Tuning a minibinder against an archaeal PadR family regulator

The starting design is a helical minibinder of 77 residues, set against a PadR family transcriptional regulator from Archaea.

Target sequence: MSYNKLWGNSMIRPHRLLKLYLLWVFHKGPKCGYDIKKELEEITEHKALSNAVIYLRLKELERKGLIEGSQGSRNKTIYTITAKGDEELERERVKTRHYLLKFQDLLEFVLDAPIGGTDHEST

Starting design: MSEELEELYKKYVEEGKVEYEEILNAFTFVAVEYQLNPTEETKKRVELLRKIVKKEFGGTEYGEDIEKAIEELLKQQ

Predicted complex (target, then binder):
Amino acid sequence: MSYNKLWGNSMIRPHRLLKLYLLWVFHKGPKCGYDIKKELEEITEHKALSNAVIYLRLKELERKGLIEGSQGSRNKTIYTITAKGDEELERERVKTRHYLLKFQDLLEFVLDAPIGGTDHEST
Amino acid sequence: MSEELEELYKKYVEEGKVEYEEILNAFTFVAVEYQLNPTEETKKRVELLRKIVKKEFGGTEYGEDIEKAIEELLKQQ
């Protein structure tokens, strides 16, 4: 069994992580693309994503009606999540949860902490 | 690794069509690879995606958006 076949279809792809992250950010409040890029740089320890990667994904989310843009100060577009975007965020969250739970024991080992809730206790 | 691009190309060869979101997903991989490691190999992967975009979405708004993004990516390096 090749490495790619074992991991390729079962791995969370970078574009899914980006979509989930962006929707989550907008769920917390309005933001512009520059602030998103800065926050991502901090999380990834300064391994920058290009403006093109972030911009195209934002434009795609807007085309799908998941976020909406308005003109902010200094020619910056401020994005806010829509009701449709909140629904999509919930779907992506559930998909990601199902994937991560396949690795629950490993994640609990890595984090040295339980992940599940009281639901995973004894029964 | 450009597994997204290889899957896209394989689908394109076998089916003759790809969806815009598949193109955008492949662009995410290919752009990140090129930015982190700008070599002739990673550049060729960007250019291969450009060819696919032009053939499948040439003249459309969706295709123009990605083609512009590819152009900007290549200029930065």

The binder's second helix lies across the target's Ala52, Val53, Leu56 and Arg57. Its first helix offers glutamates to target Arg13, and its fourth approaches target Lys59 and Arg63. All structures and outcomes here come from prediction, with no affinity measured. Each variant mutates the binder and is compared with the reference, the best design up to that point.

How do Phe29→Pro and Glu61→Met change predicted binding? Phe29 rests on target Pro14, while Glu61 only grazes target Lys59 and Arg63. They leave it about as is, and the reference stays. Pro29 still meets target Pro14 and Met61 has no steady contact, suggesting that neither original side chain is essential here.

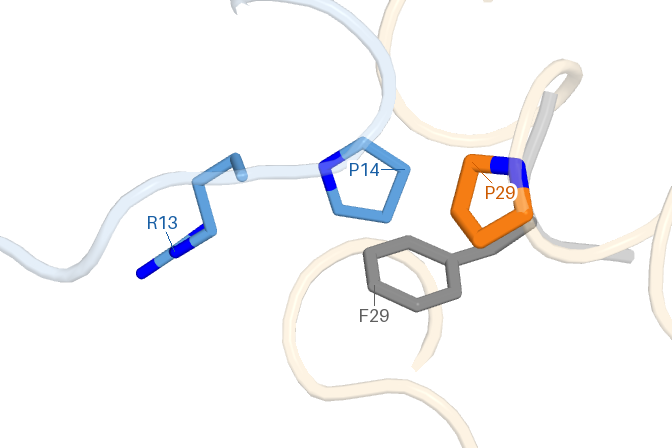
Phe29→Pro beside target Arg13 and Pro14, with the old side chain gray, the new one orange and target residues blue. These views use one predicted model apiece and draw its polar contacts as dashes; some don't hold up in repeat predictions, and the text doesn't count them.

Are Leu24→Ile and Asn25→Pro expected to enhance or reduce affinity? Leu24 lies against target Leu56, Arg57 and Glu60, and Asn25 hydrogen-bonds to target His15 and Arg57. They are expected to reduce it, and the variant cannot be placed with confidence. Proline cannot reproduce those hydrogen bonds and may distort the helix, though Ile24 could contribute too.

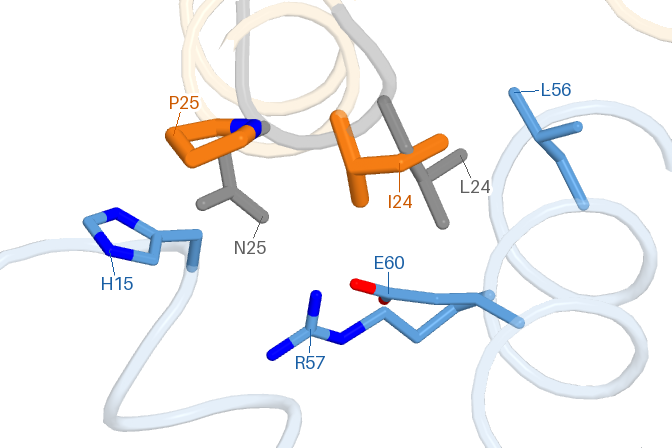
Leu24→Ile and Asn25→Pro with target His15, Leu56, Arg57 and Glu60.

Are Tyr20→Asn and Phe27→Ile deleterious to predicted binding? Tyr20 contacts target Glu60, and Phe27 covers target Ala52, Val53 and Leu56. Yes, they are, and no reliable binding mode emerges. Replacing two aromatic rings with smaller groups probably costs packing surface.

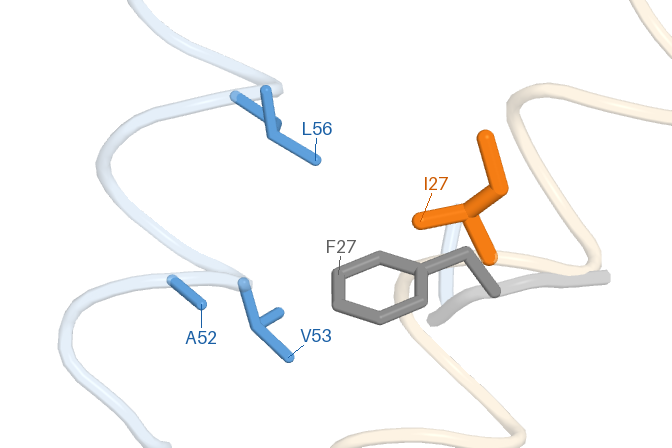
Phe27→Ile, overlaid on the reference pose, with target Ala52, Val53 and Leu56.

What do Glu3→Asp, Leu24→Val and Asp65→Glu do to modelled binding? Glu3 brushes target Asn4 and Gly8, Leu24 meets target Leu56, Arg57 and Glu60, and Asp65 forms salt bridges with target Lys59 and Arg63. They boost it greatly, and this variant becomes the reference. Val24 keeps the same partners, Asp3 has no steady contact, and Glu65 only skims target Leu56 and Lys59. The smaller valine may let the helix seat better, but the contacts do not explain so large a gain.

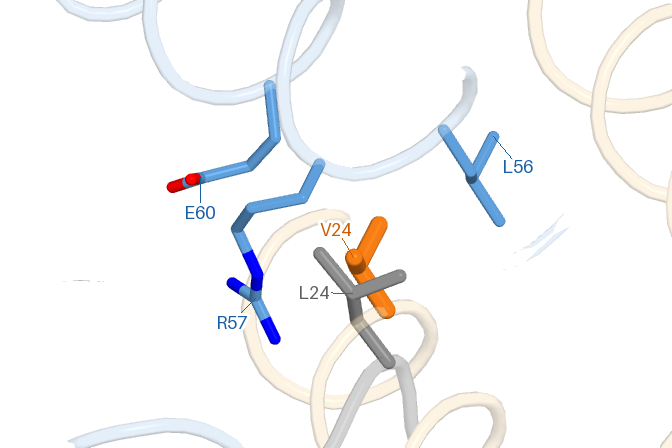
Leu24→Val with target Leu56, Arg57 and Glu60.

Should Asp3→Glu, Leu36→Lys and Glu65→Asp raise or lower predicted affinity? Asp3 and Leu36 have no steady partners, and Glu65 lightly touches target Leu56 and Lys59. They are expected to lower it sharply. Asp65 regains a salt bridge to target Arg63, but binder Glu4 loses its hydrogen bond to target His15 and some packing. Lys36 makes no steady contact. Val24 is still present, so it evidently cannot guarantee the earlier gain.

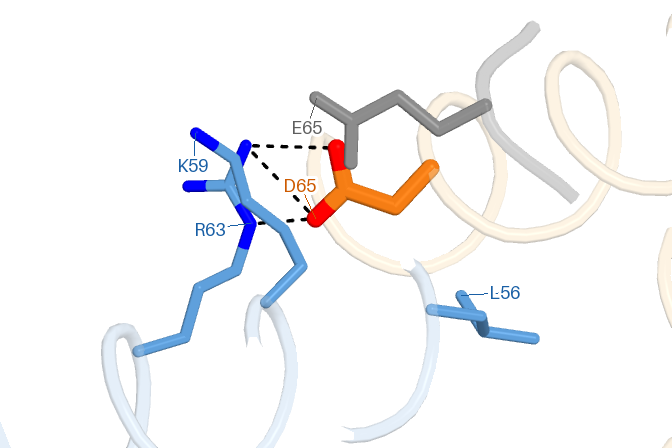
Glu65→Asp with target Leu56, Lys59 and Arg63.

Do Gln35→Glu, Glu61→Met and Tyr62→His harm predicted binding? Gln35 hydrogen-bonds to the backbone of target Ala48 and Ser50, Glu61 has no steady partner, and Tyr62 leans on target Arg63. Yes, they are deleterious. Glu35 bonds to target Ser50 but no longer to Ala48, His62 keeps its partner, and Met61 finds none. One possible cause is that glutamate cannot donate hydrogen bonds to the loop's carbonyls.

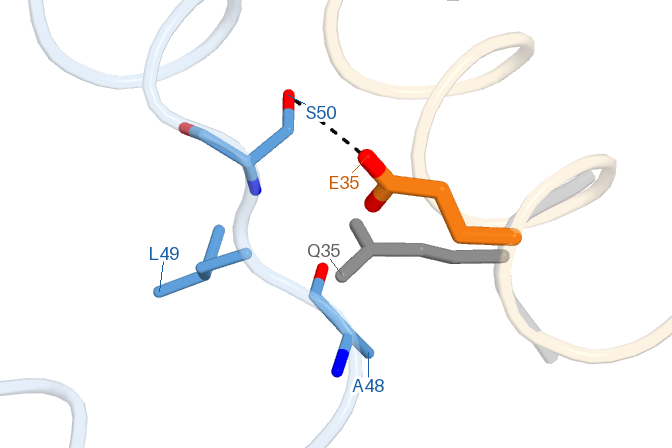
Gln35→Glu with target Ala48, Leu49 and Ser50.

How does computed binding respond to Val24→Leu, Lys54→Glu and Glu65→Asp? Val24 contacts target Leu56, Arg57 and Glu60, Lys54 has no steady contact, and Glu65 grazes target Leu56 and Lys59. It erodes. Leu24 keeps the same partners, Glu54 has none, and Asp65 pairs with target Lys59, while binder Tyr20 loses touch with target Arg63. Both returns to Asp65 fare worse, hinting that the longer glutamate suits this site, though neither tests it alone.

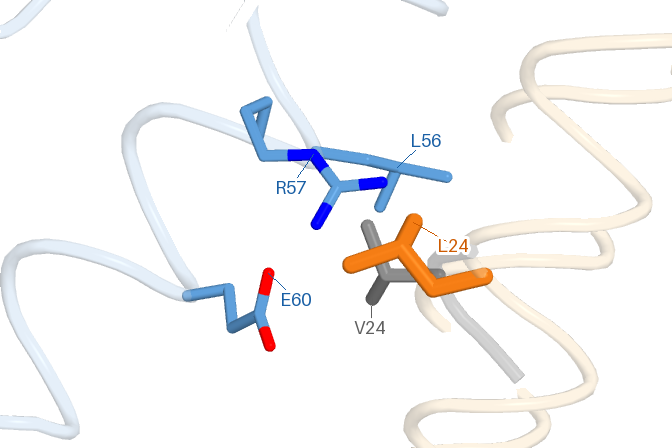
Val24→Leu with target Leu56, Arg57 and Glu60.

Are Ile23→Ala, Gln35→Arg and Leu73→Val expected to be affinity-enhancing or affinity-reducing? Ile23 has no steady contact, Gln35 bonds to the backbone of target Ala48 and Ser50, and Leu73 brushes target Ser50. They are expected to be enhancing, and all three enter the reference. Arg35 hydrogen-bonds to the backbone of target Lys47 and lies along Lys47, Ala48 and Ser50. A long hydrogen-bond donor plausibly suits this loop. Ala23 makes no steady contact and Val73 only faint ones, but either could help indirectly.

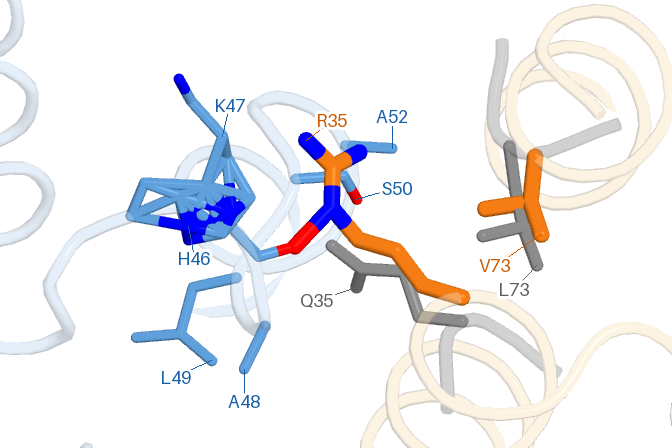
Gln35→Arg and Leu73→Val with target His46, Lys47, Ala48, Leu49, Ser50 and Ala52.

Are Phe27→Tyr and Glu65→Ile detrimental to modelled binding? Phe27 covers target Ala52, Val53 and Leu56, and Glu65 now forms a salt bridge with target Lys59. Yes, they are. Tyr27 keeps the same partners, Ile65 meets target Tyr55 and Lys59 without a charge pair, and binder Thr28 loses its hydrogen bond to target Arg57. The missing acid, or a hydroxyl on a nonpolar patch, may be responsible.

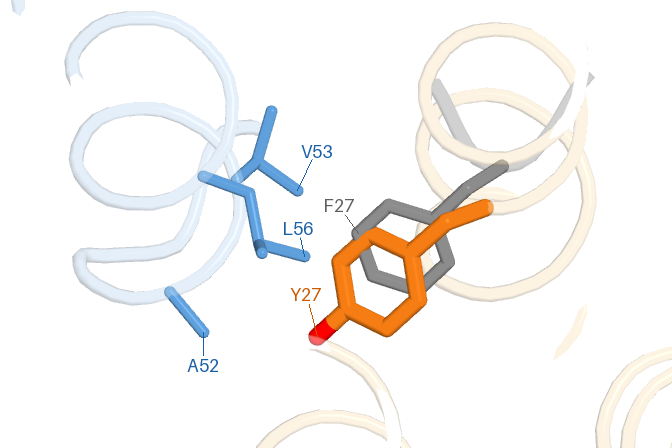
Phe27→Tyr with target Ala52, Val53 and Leu56.

How do Glu4→Arg, Glu21→Asp and Arg35→Val alter predicted binding? Glu4 pairs with target Arg13 and hydrogen-bonds to His15, Glu21 pairs with target Lys64, and Arg35 holds the loop around target Lys47. They erode it severely, leaving no trustworthy pose. Three polar anchors change together: Arg4 likely repels target Arg13, Asp21 has less reach, and valine's side chain cannot hydrogen-bond.

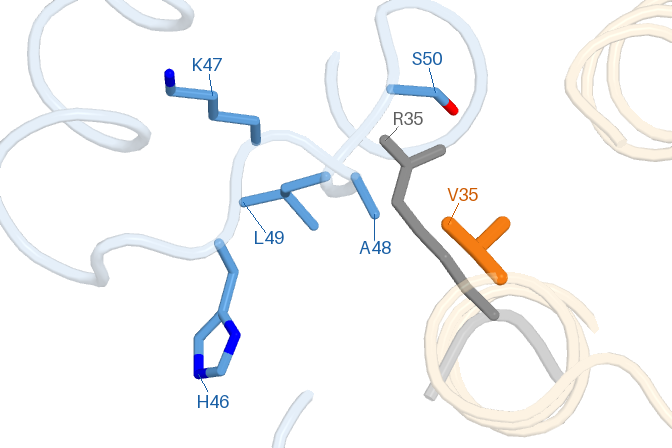
Arg35→Val with target His46, Lys47, Ala48, Leu49 and Ser50.

Are Met1→Tyr, Tyr20→Gln and Thr28→Asn expected to strengthen or weaken binding? Met1 skims target Asn4, Gly8 and Met11, and Tyr20 rests on target Glu60 and Arg63. Thr28 nestles against target Pro14, His15 and Val53 and hydrogen-bonds to Arg57. They are expected to weaken it greatly, and the variant's placement is uncertain. Asparagine may fit poorly where threonine offers both a methyl and a hydroxyl, and losing the Tyr20 ring may add to the cost.

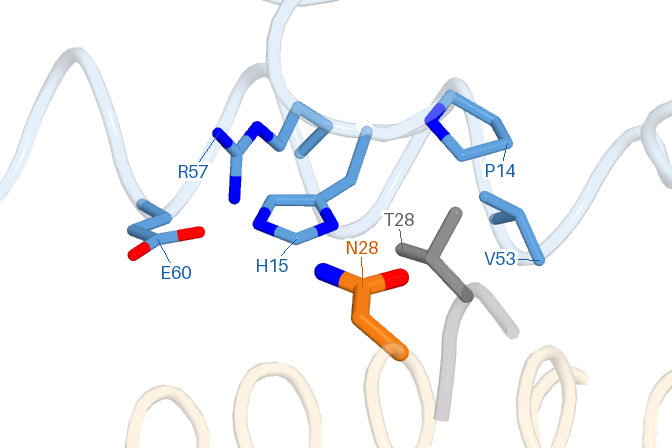
Thr28→Asn with target Pro14, His15, Val53, Arg57 and Glu60.

Are Glu65→Arg, Ile66→Val and Glu72→Lys deleterious to computed binding? Glu65 pairs with target Lys59, Ile66 touches target Leu56, and Glu72 touches target Ala52. Yes, strongly so, and no dependable complex is predicted. Two acids become bases near a positively charged face, so repulsion is a likely cause.

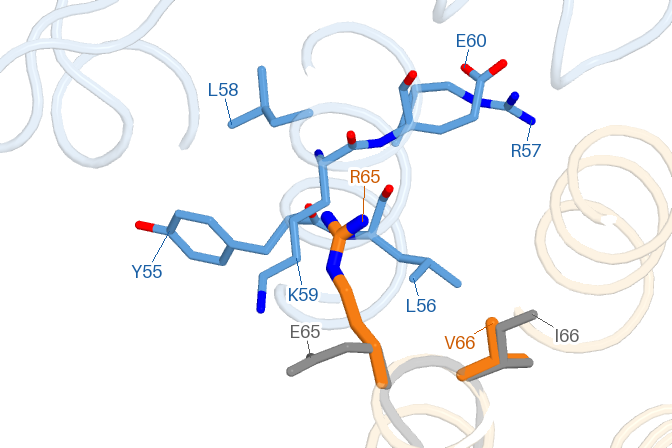
Glu65→Arg and Ile66→Val, overlaid on the reference pose, with target Tyr55, Leu56, Lys59 and Glu60.

What happens to predicted binding with Leu36→Trp, Tyr62→Trp and Ala69→Lys? These residues contact target Ala48, Arg63 and Leu56, respectively. It drops steeply. Trp36 bonds to the backbone of target Lys47, while binder Arg35 loses that bond. Trp62 meets target Lys59 and Arg63, and Lys69 lies against target Ala52, Tyr55 and Leu56. Despite the new contacts, the extra bulk may crowd the interface and put a charge on its nonpolar patch.

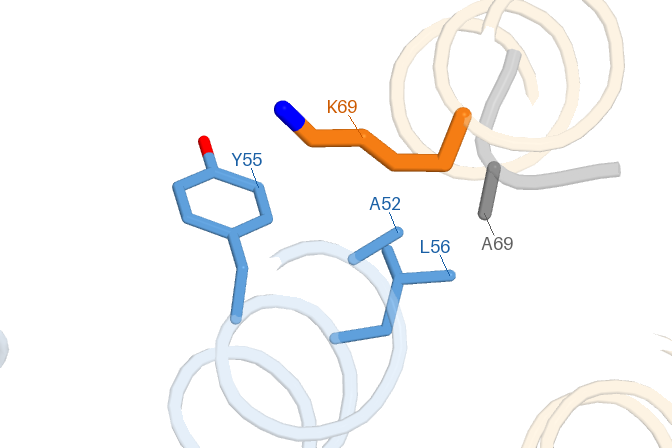
Ala69→Lys with target Ala52, Tyr55 and Leu56.

Are Glu56→Ala and Tyr62→Arg expected to increase or decrease affinity? Binder Glu56 has no steady contact, and Tyr62 leans on target Arg63. They are expected to increase it, and both join the reference. Ala56 stays out of contact, Arg62 lies against target Arg63 despite their like charges, and binder Glu21 gains a salt bridge to target Lys19. That bridge also appears in some poorer variants, so the contacts leave the gain unexplained.

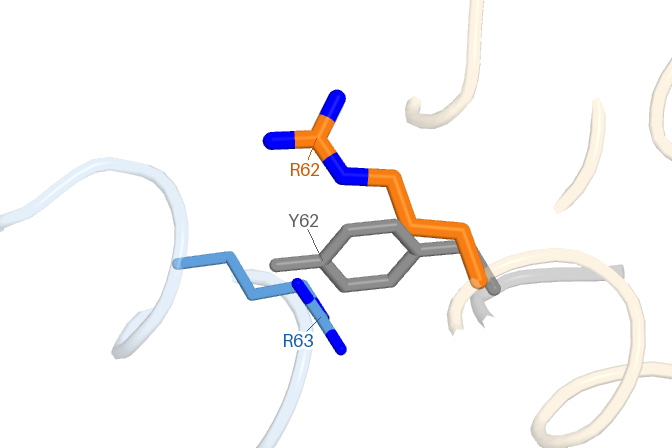
Tyr62→Arg beside target Arg63.

Do Arg62→Trp, Glu65→Gln and Gln76→Leu impair predicted binding? Arg62 contacts target Arg63, Glu65 touches target Lys59 and now pairs with Arg63, and Gln76 brushes target Ser50. Yes, they do. Trp62 and Leu76 keep the old partners, but Gln65 only grazes target Leu56 and Lys59, and binder Glu61 also loses a salt bridge to target Arg63. Weaker charge pairing is a plausible cause.

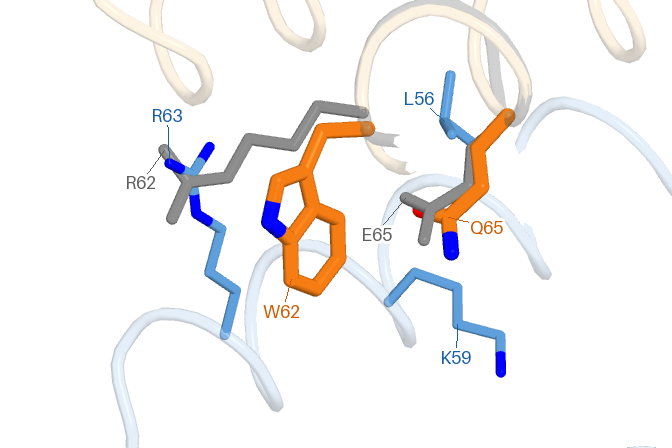
Glu65→Gln and Arg62→Trp with target Leu56, Lys59 and Arg63.

How do Glu65→Arg and Ile66→Met affect modelled binding? Glu65 engages target Lys59 and Arg63, and Ile66 rests on target Leu56. They erode it heavily, and no convincing pose is found. Arg65 probably clashes in charge with both basic residues, although its neighbor at 66 changes too.

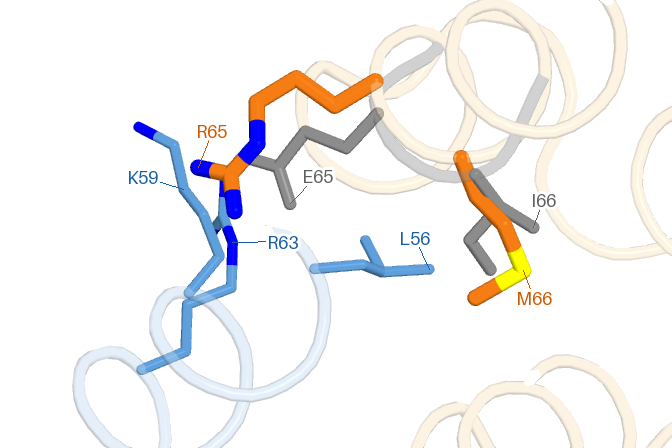
Glu65→Arg and Ile66→Met, overlaid on the reference pose, with target Leu56, Lys59 and Arg63.

The best design overall carries Glu3→Asp, Ile23→Ala, Leu24→Val, Gln35→Arg, Glu56→Ala, Tyr62→Arg, Asp65→Glu and Leu73→Val. It is predicted to bind far better than the start, with a confidently modelled interface.

Final design: MSDELEELYKKYVEEGKVEYEEAVNAFTFVAVEYRLNPTEETKKRVELLRKIVKKAFGGTERGEEIEKAIEEVLKQQ

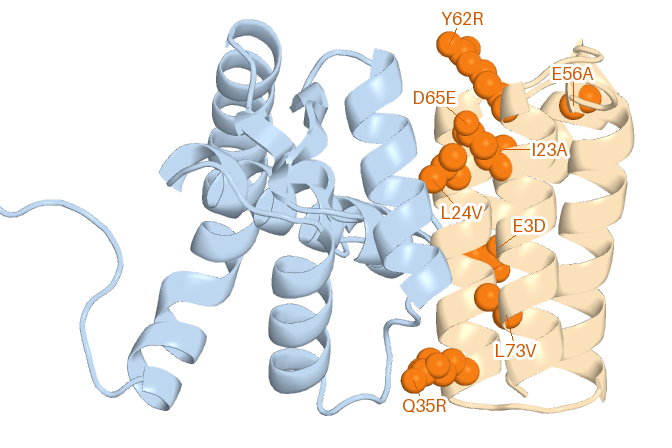
The final complex, with the target pale blue, the binder pale orange and side chains that differ from the start as orange spheres.

Because mutations always come in groups, the preference at any one position remains an inference. The predictions favor a snug nonpolar center, with binder Val24, Phe27, Ile66 and a small Ala69 around target Leu56. Beside it, they favor keeping binder Asn25 and Thr28 to hydrogen-bond with target Arg57, and the Tyr20 ring against target Glu60 and Arg63.

At the rim, they favor glutamates at binder positions 4 and 7 for target Arg13, at 21 for target Lys19 and Lys64, and at 65 for target Lys59 and Arg63. A long donor such as binder Arg35 suits the backbone of the target loop from His46 to Ser50, and arginine is accommodated at 62. They disfavor variants with a positive charge at binder position 4 or 65, proline at 25, smaller side chains at 20 and 27, or added bulk at 36 and 69.